# Reading a nanobody interface, substitution by substitution

The starting design is a 122-residue nanobody modelled against a mostly helical site on a carboxymuconolactone decarboxylase family protein from Catenovulum sediminis. Every structure and every conclusion about binding here is a computational prediction, not a measurement.

Target: MRQNFFSAQERATLAWTEALTKLTHDDNMDNLRTQMQRHFKDKQIVDITLAICNIDSWNRFVAGFGADVGSYQPGQYS

Starting nanobody: QVQLQESGGGSVQAGGSLKLSCAASGRPFLILSLGWFRQAPGQDREFVATIDLGGTTDYADSVKGRFTISRDNAKNTGYLQMNSLKPEDTAVYYCAARVIEAGNLTALPQYWGQGTQVTVSS

Predicted complex (target, then binder):
């Protein structure tokens, strides 16, 4: 019902996430950051960005190592 | 991917209080919004409260002034403080969360807990 529409805050966060994930360098990062600042304080933006980085790191591990990424330990194959 | 687990339900006399918790766990995720819904026997599931990532809340008219939703983003946990409980509040309470999660950043899935029973006796 109320969750059928994204709020302005959710849309800003999604745009921020997409830009930081793709890193195509053709996004206007100043505008995206300004939209985030309308909804979040600086510490919140940093925490959100760290969460995005964590998600992206996991996705890249799965892309590179496949479905068993959860059992990988650093140095395991050395 | 993400699992939600409610806790804190139980039986209480009218006028009493309960605090529900909703703990999220799983593959890396970010909770965009977290909400509480309830379902009494023979009725449709109804909205109770929601809180977004920045802390903005909304409430059903029937619970305004009595219930308070909150979230602890560091713990990936949401809460529902329920005060001045009435027999009409008797229901199974479900936590729901919309997330950005590992695997597909654009899917924005919504997850549900299994529910916790709240019973308010007169």

Numbering runs sequentially along each chain, without an antibody numbering scheme.

In the binder's CDR1 loop, Arg27 leans on target Trp58, Pro28 on target Asn54, Ile55 and Trp58, and Leu32 on target Thr13. In CDR2, Asp52 and the backbones of Leu53 and Gly54 hydrogen-bond to target Gln9, Leu53 rests against target Phe40 and Ile48, and Asp58 forms a salt bridge with target Arg2. CDR3 covers the target's Phe6, Leu14, Thr17 and Thr21 and reaches its Asn59.

Substitutions are always in the binder. Each mutant is built from and compared with the parent, the best design up to that point.

## Mutant 1

Q: Leu53Ile/Gly54Ala: keep or toss, binding-wise?

A: Toss; predicted binding is far worse. Both CDR2 residues had backbone hydrogen bonds to target Gln9, but the mutant cannot be placed reliably, so its contacts are unknown. Isoleucine branches next to the backbone and alanine is less flexible than glycine, so either might strain the loop.

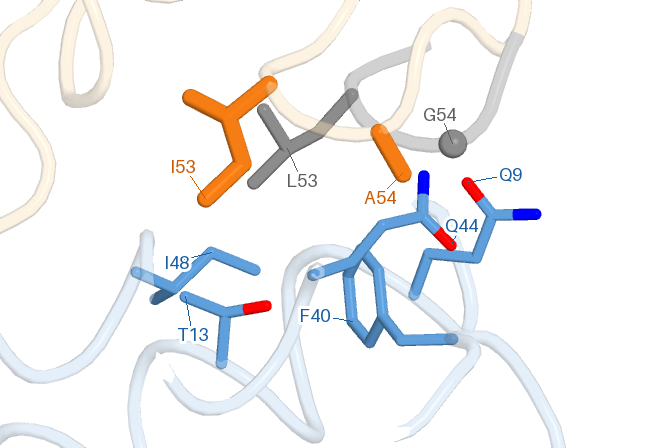
Leu53Ile/Gly54Ala near target Gln9, Phe40 and Ile48, with old side chains gray, new ones orange and target residues blue. Only one of the repeated predictions is pictured each time, with dashes for its possible hydrogen bonds; the text follows the consensus of the predictions, so the two can differ.

## Mutant 2

Q: What happens to binding if we go with Gly54Ala/Pro109Asp?

A: It is predicted to improve, and this becomes the parent. Ala54 sets its methyl group against target Phe40, and its backbone bonds to target Gln44 instead of Gln9. CDR3 position 109 has no lasting contact before or after. Binder Arg98 gains a salt bridge with target Glu10. Credit cannot be divided, but alanine's acceptance here casts suspicion on Ile53 in mutant 1.

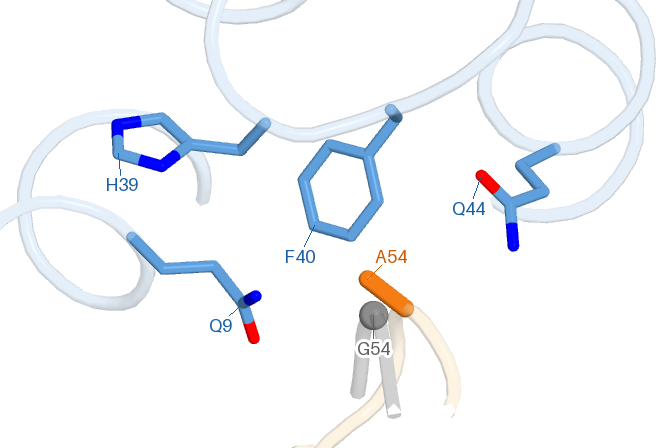
Gly54Ala beside target Gln9, His39, Phe40 and Gln44.

## Mutant 3

Q: Is complex formation with the target favoured or disfavoured by Glu101Leu/Thr106Met?

A: Favoured, by prediction, and both CDR3 substitutions carry forward. Glu101 only grazed target Ile55; Leu101 bonds through its backbone to target Asn59, as does binder Arg27, while binder Gly103 stops doing so. Position 106 exchanges a faint touch on target Leu14 for one on Phe6, and Ala54 loses its bond to target Gln44. Removing a charge beside a nonpolar surface may help.

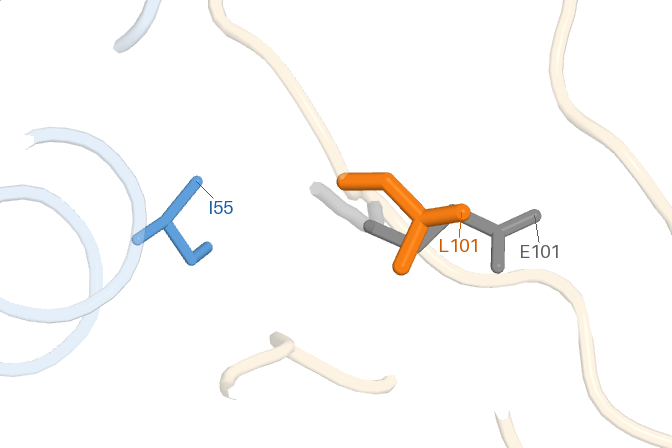
Glu101Leu beside target Ile55.

## Mutant 4

Q: Pro28Phe/Asp52Ala: keep or toss?

A: Toss; modelled binding worsens sharply. Phe28 keeps proline's target partners, but the nanobody shifts, and Arg27 loses target Trp58 and Asn59. Ala52 meets target Phe6 and has no side-chain oxygen to replace aspartate's bond to Gln9. Either substitution could be responsible.

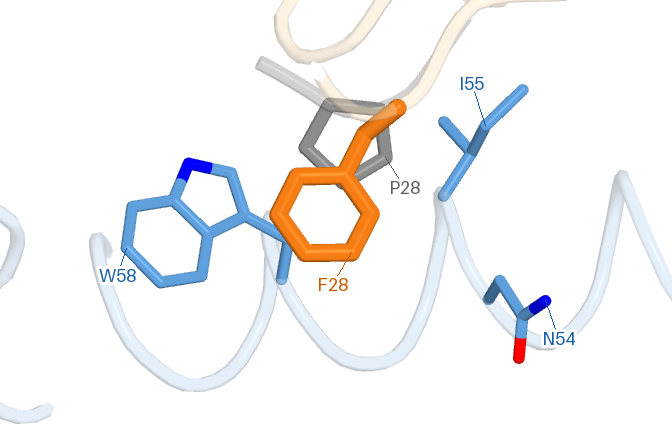
Pro28Phe against target Asn54, Ile55 and Trp58.

## Mutant 5

Q: What happens to binding with Arg27Pro/Leu53Val?

A: It is expected to get much weaker. Pro27 still touches target Trp58 but cannot donate arginine's hydrogen bond to Asn59, and binder Leu101 loses that partner too. Val53 still meets target Phe40 and Ile48, though a shorter side chain branched like isoleucine may fit them less well.

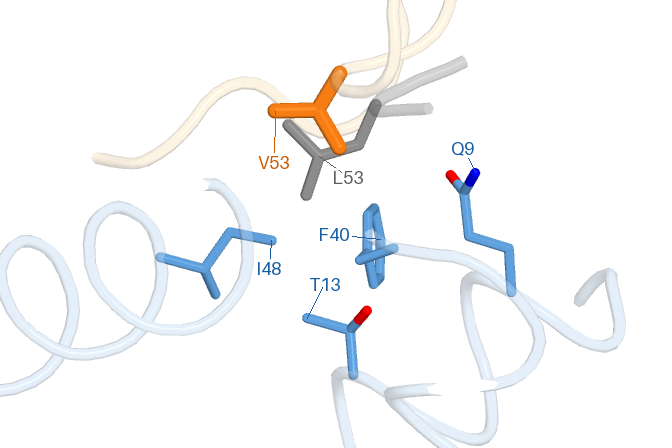
Leu53Val among target Gln9, Thr13, Phe40 and Ile48.

## Mutant 6

Q: Is complex formation favoured or disfavoured by Ala102Ser/Leu108Ile?

A: Favoured in the prediction, making this the parent. In CDR3, Ser102 only brushes target Thr17, Ile55 and Asn59, as alanine did. Ile108 keeps leucine's contacts with target Phe6 and Leu14 and adds Glu10, while binder Met106 settles against target Leu14 and Glu18. Snugger nonpolar packing is a plausible cause, though neither substitution is tested alone.

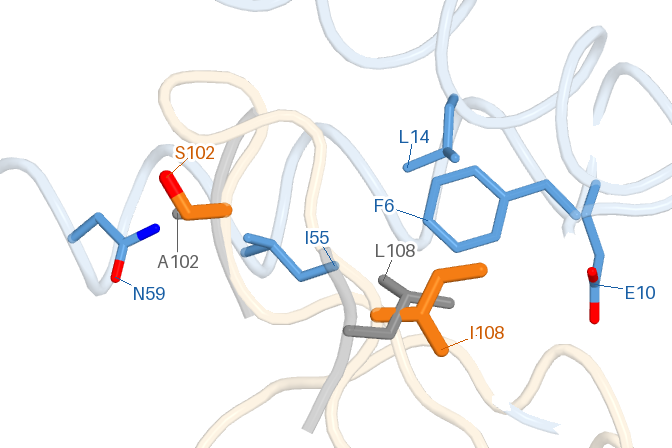
Ala102Ser/Leu108Ile with target Phe6, Glu10, Leu14, Ile55 and Asn59.

## Mutant 7

Q: Asp58Ser/Ala107Gly: keep or toss, binding-wise?

A: Either; predicted binding is about the same, so the parent stays. Binder Asp58 no longer holds its original salt bridge, and serine finds no steady partner either. Ala107 skimmed target Leu14, and glycine skims Leu14 and Phe6. Both positions appear peripheral.

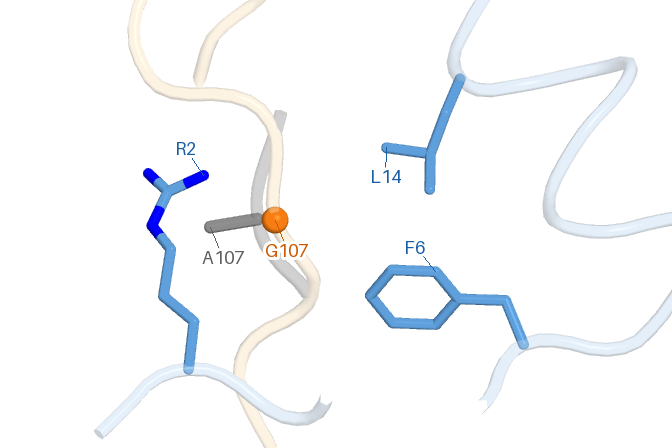
Ala107Gly near target Arg2, Phe6 and Leu14.

## Mutant 8

Q: What happens to binding if we go with Ala54Gly/Gln110Ala?

A: Nothing much in the model, and the parent is retained. Gly54 gives up alanine's contact with target Phe40 but regains the backbone bond to Gln9, perhaps an even trade. Binder Ile108 slips off target Glu10, and position 110 has no stable contact either way. Alanine at 54 therefore looks optional.

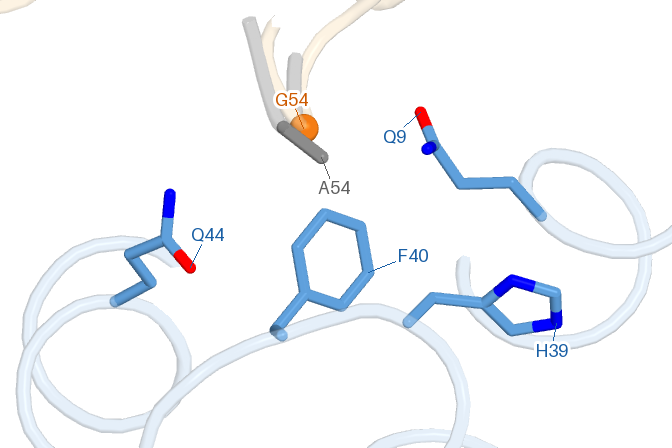
Ala54Gly beside target Gln9, His39, Phe40 and Gln44.

## Mutant 9

Q: Is complex formation favoured or disfavoured by Pro28Ile/Ala54Leu?

A: Strongly disfavoured, as computed. Leu54 reaches beyond target Phe40 to Gln44 and Ile48, but the nanobody moves. Ile28 holds none of proline's contacts, and binder Phe29 lies against target Thr17, Ile52 and Ile55. Binder Arg27 and Asp52 lose their hydrogen bonds. The new nonpolar contacts apparently cannot replace the old arrangement.

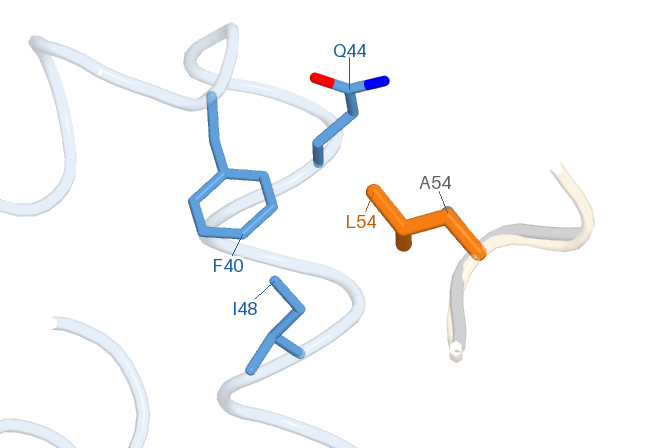
Ala54Leu near target Phe40, Gln44 and Ile48, with the old binder laid onto the new pose.

## Mutant 10

Q: Pro28Leu/Gly103Tyr: keep or toss?

A: Toss; binding is predicted to be far poorer. The pose changes, and Leu28 touches target Ile55, Trp58 and Asn59, leaving Asn54. Gly103 lay lightly along the target helix from Thr17 to Lys22, where a ring may lack room; Tyr103 finds no lasting contact. Binder Arg27 and Leu101 both lose their bonds to target Asn59.

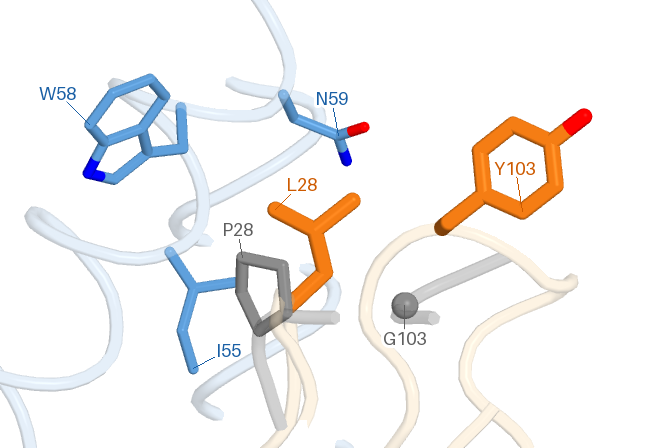
Pro28Leu/Gly103Tyr with target Ile55, Trp58 and Asn59, the old binder overlaid on the new pose.

## Mutant 11

Q: What happens to binding with Pro28Arg/Leu30Phe?

A: Modelled binding gets much weaker. Phe30 turns leucine's light touches on target Ile48, Ala51 and Ile55 into real packing. However, Arg28 abandons proline's partners for target Asn59, Arg27 loses its contacts, and Leu53 loses its backbone bond to target Gln9. A long, charged side chain probably suits proline's largely nonpolar patch poorly.

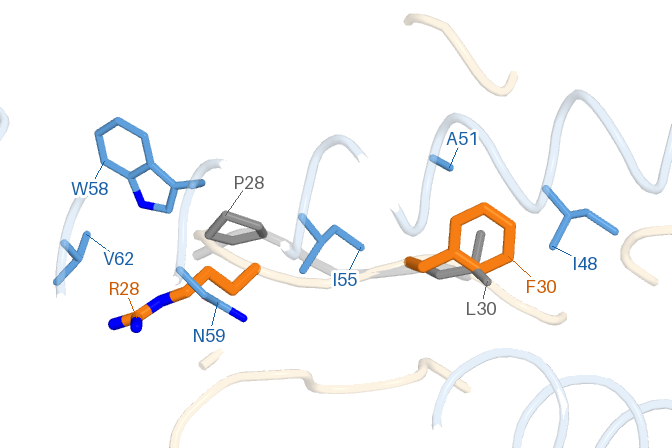
Pro28Arg/Leu30Phe with target Ile48, Ala51, Ile55, Trp58 and Asn59, the old binder overlaid on the new pose.

## Mutant 12

Q: Is complex formation favoured or disfavoured by Arg27Leu/Asp52Glu?

A: Heavily disfavoured in the prediction. Glu52 preserves the hydrogen bond to target Gln9 and adds one to Ser7. Leu27 stays on target Trp58 but cannot bond to Asn59. That loss, shared with mutant 5, is the visible suspect, although glutamate's extra length may also cost something.

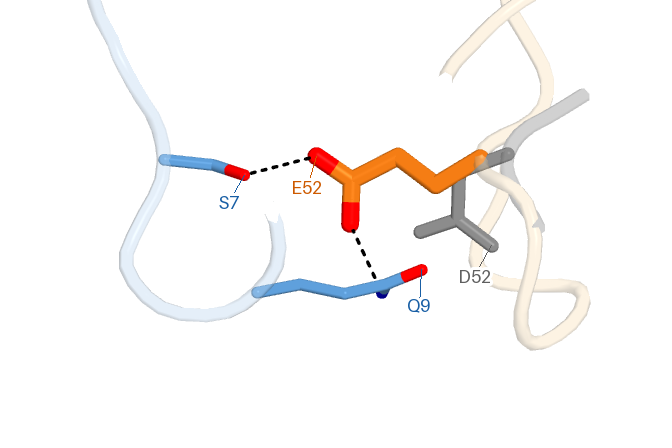
Asp52Glu beside target Ser7 and Gln9.

## Mutant 13

Q: Pro28Phe/Asp52Asn: keep or toss, binding-wise?

A: Toss; expected binding falls steeply. Asn52 is close to aspartate in size but uncharged, and its bond to target Gln9 fades to a slight touch. Phe28 retains proline's partners, yet Arg27 again loses target Asn59. As in mutant 4, two regions are disturbed together.

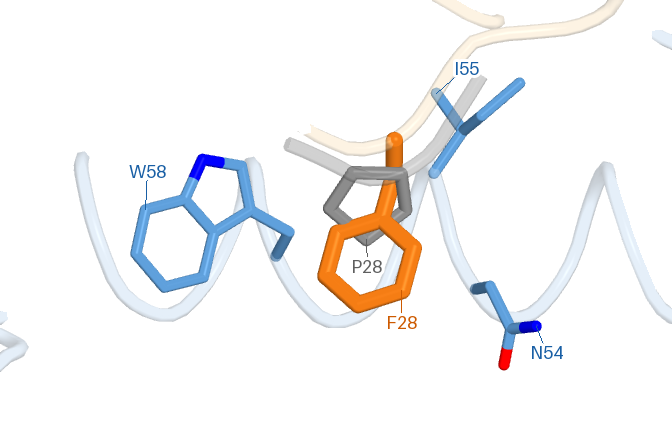
Pro28Phe next to target Asn54, Ile55 and Trp58.

## Mutant 14

Q: What happens to binding if we go with Pro28Ser/Ile100Leu?

A: It weakens greatly in the model. Ser28 hydrogen-bonds to target Asn54 and stays against Ile55 and Trp58, but Arg27 swaps target Asn59 for the backbone of Ala67. In CDR3, position 100 moves from target Leu14 to Thr17, and binder Leu32 leaves target Thr13. Serine is small, so bulk alone seems unlikely to explain the trouble at position 28.

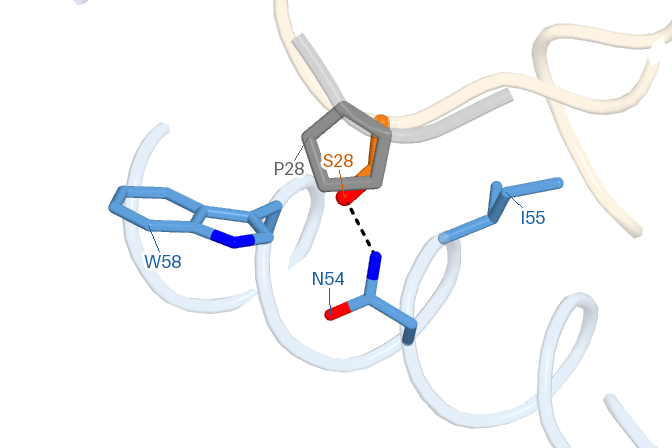
Pro28Ser against target Asn54, Ile55 and Trp58.

## Mutant 15

Q: Is complex formation favoured or disfavoured by Ile108Ser/Gln110Val?

A: Disfavoured, by prediction. Ile108 covered target Phe6, Glu10 and Leu14, whereas small, polar serine just grazes Phe6. Binder Leu53 also loses its bond to target Gln9. Position 110 remains without steady contact, so lost nonpolar packing at 108 is the likelier cause.

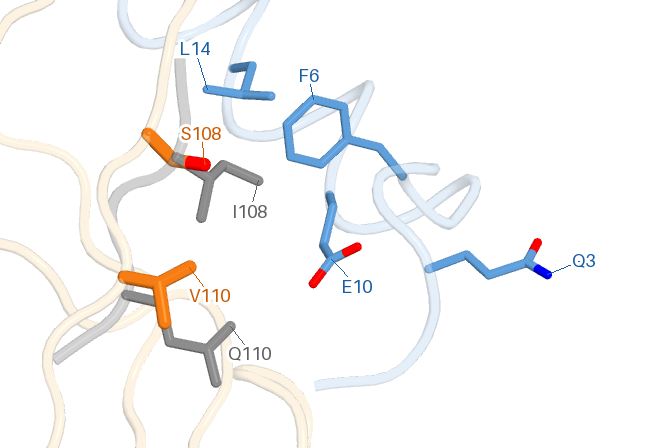
Ile108Ser/Gln110Val with target Gln3, Phe6, Glu10 and Leu14.

## Mutant 16

Q: Pro28Leu/Leu53Asn: keep or toss?

A: Toss; predicted binding is much worse. No trustworthy pose emerges, so new contacts cannot be read. Leucine removes the proline that sat on target Trp58, and asparagine puts a polar amide where Leu53 met the oily target Phe40 and Ile48. Both are plausible liabilities.

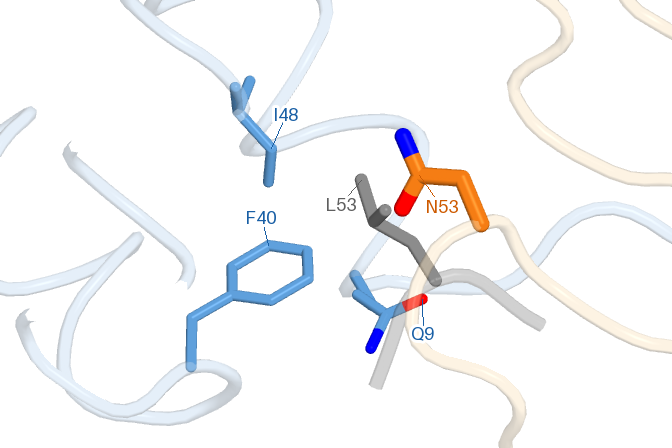
Leu53Asn near target Gln9, Phe40 and Ile48.

## Mutant 17

Q: What happens to binding with Pro28Tyr/Asp52Tyr?

A: It is computed to drop sharply. Tyr28 keeps proline's partners, but Arg27 loses target Asn59. Tyr52 lies against target Ser7 and Glu10 instead of bonding to Gln9, and binder Met106 comes away from target Leu14 and Glu18. The two rings may be too large for the parent's fit.

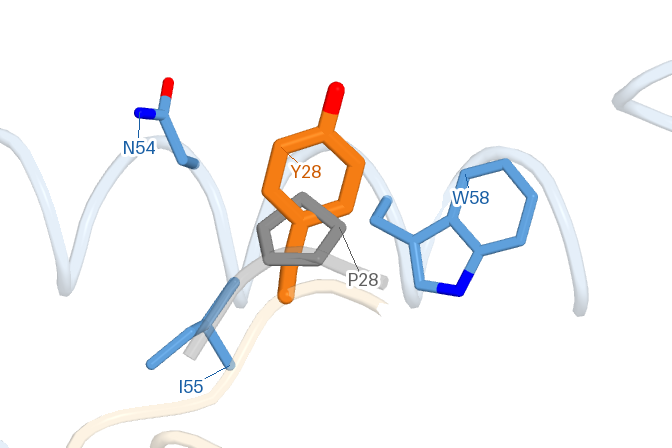
Pro28Tyr against target Asn54, Ile55 and Trp58.

## Mutant 18

Q: Is complex formation favoured or disfavoured by Pro28Ala/Asn104Arg?

A: Disfavoured, in the model. Ala28 preserves proline's contacts, yet Arg27 still loses target Asn59, suggesting that proline's rigid backbone positions its neighbour. In CDR3, Asn104 brushed target Thr21 and Lys22; arginine packs against Thr21 but brings positive charge near target Arg60, a possible repulsion.

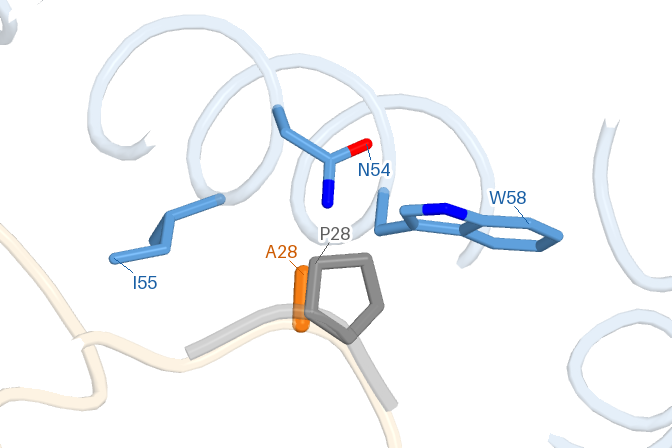
Pro28Ala beside target Asn54, Ile55 and Trp58.

## Mutant 19

Q: Phe29Tyr/Arg98Gln: keep or toss, binding-wise?

A: Toss; predicted binding worsens greatly. In CDR1, Tyr29 hardly reaches target Ile55, just like phenylalanine. In CDR3, neutral Gln98 cannot keep arginine's salt bridge with target Glu10, and binder Asp52 packs less against target Gln9. The missing charge pair is the likelier explanation, though it is not isolated.

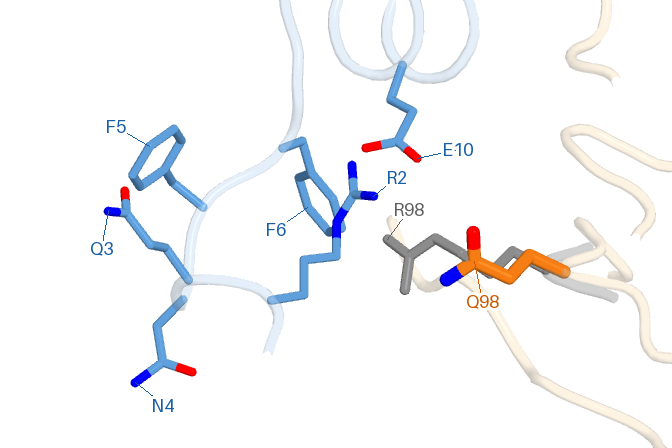
Arg98Gln near target Arg2, Phe6 and Glu10.

## What this target wants

The best design is mutant 6, which carries Gly54Ala/Glu101Leu/Ala102Ser/Thr106Met/Leu108Ile/Pro109Asp. It has a confidently modelled interface and is predicted to bind far better than the starting design.

Final nanobody: QVQLQESGGGSVQAGGSLKLSCAASGRPFLILSLGWFRQAPGQDREFVATIDLAGTTDYADSVKGRFTISRDNAKNTGYLQMNSLKPEDTAVYYCAARVILSGNLMAIDQYWGQGTQVTVSS

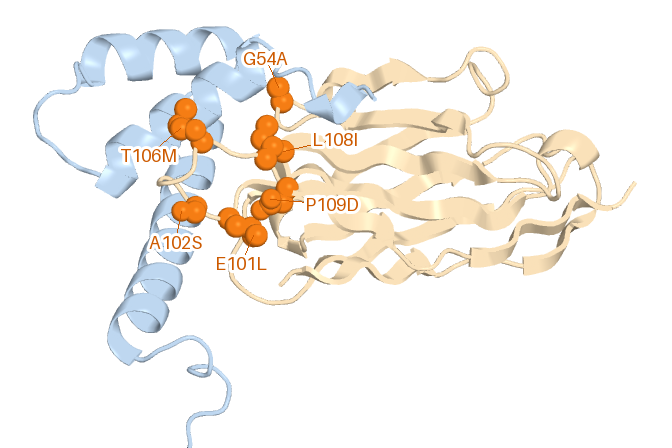
The final complex, with the target pale blue, the binder pale orange and side chains that differ from the start as orange spheres.

Because substitutions come in pairs, preferences at single positions are inferences. In CDR1, the predictions favour rigid Pro28 against target Asn54, Ile55 and Trp58, with Arg27 long and polar enough to lie on Trp58 and bond to Asn59. Every mutant lacking either residue fares worse, even when the packing partners survive.

In CDR2, they favour a short acid, Asp52, facing target Gln9, and leucine at 53 against target Phe40 and Ile48. Alanine or glycine serves at binder position 54.

In CDR3, they favour positively charged Arg98 opposite target Glu10, the Leu101 backbone bonded to target Asn59, and nonpolar Ile100, Met106 and Ile108 around target Leu14, with Ile108 also covering Phe6. Binder positions 58, 107 and 110 appear tolerant of the small residues tried.

The predictions argue against replacing binder residues 27, 28, 52 or 98, against polar side chains at 53 or 108, and against branching next to the backbone at 53. More tentatively, they discourage bulk at 54 or 103 and positive charge at 104, near the target's Arg60.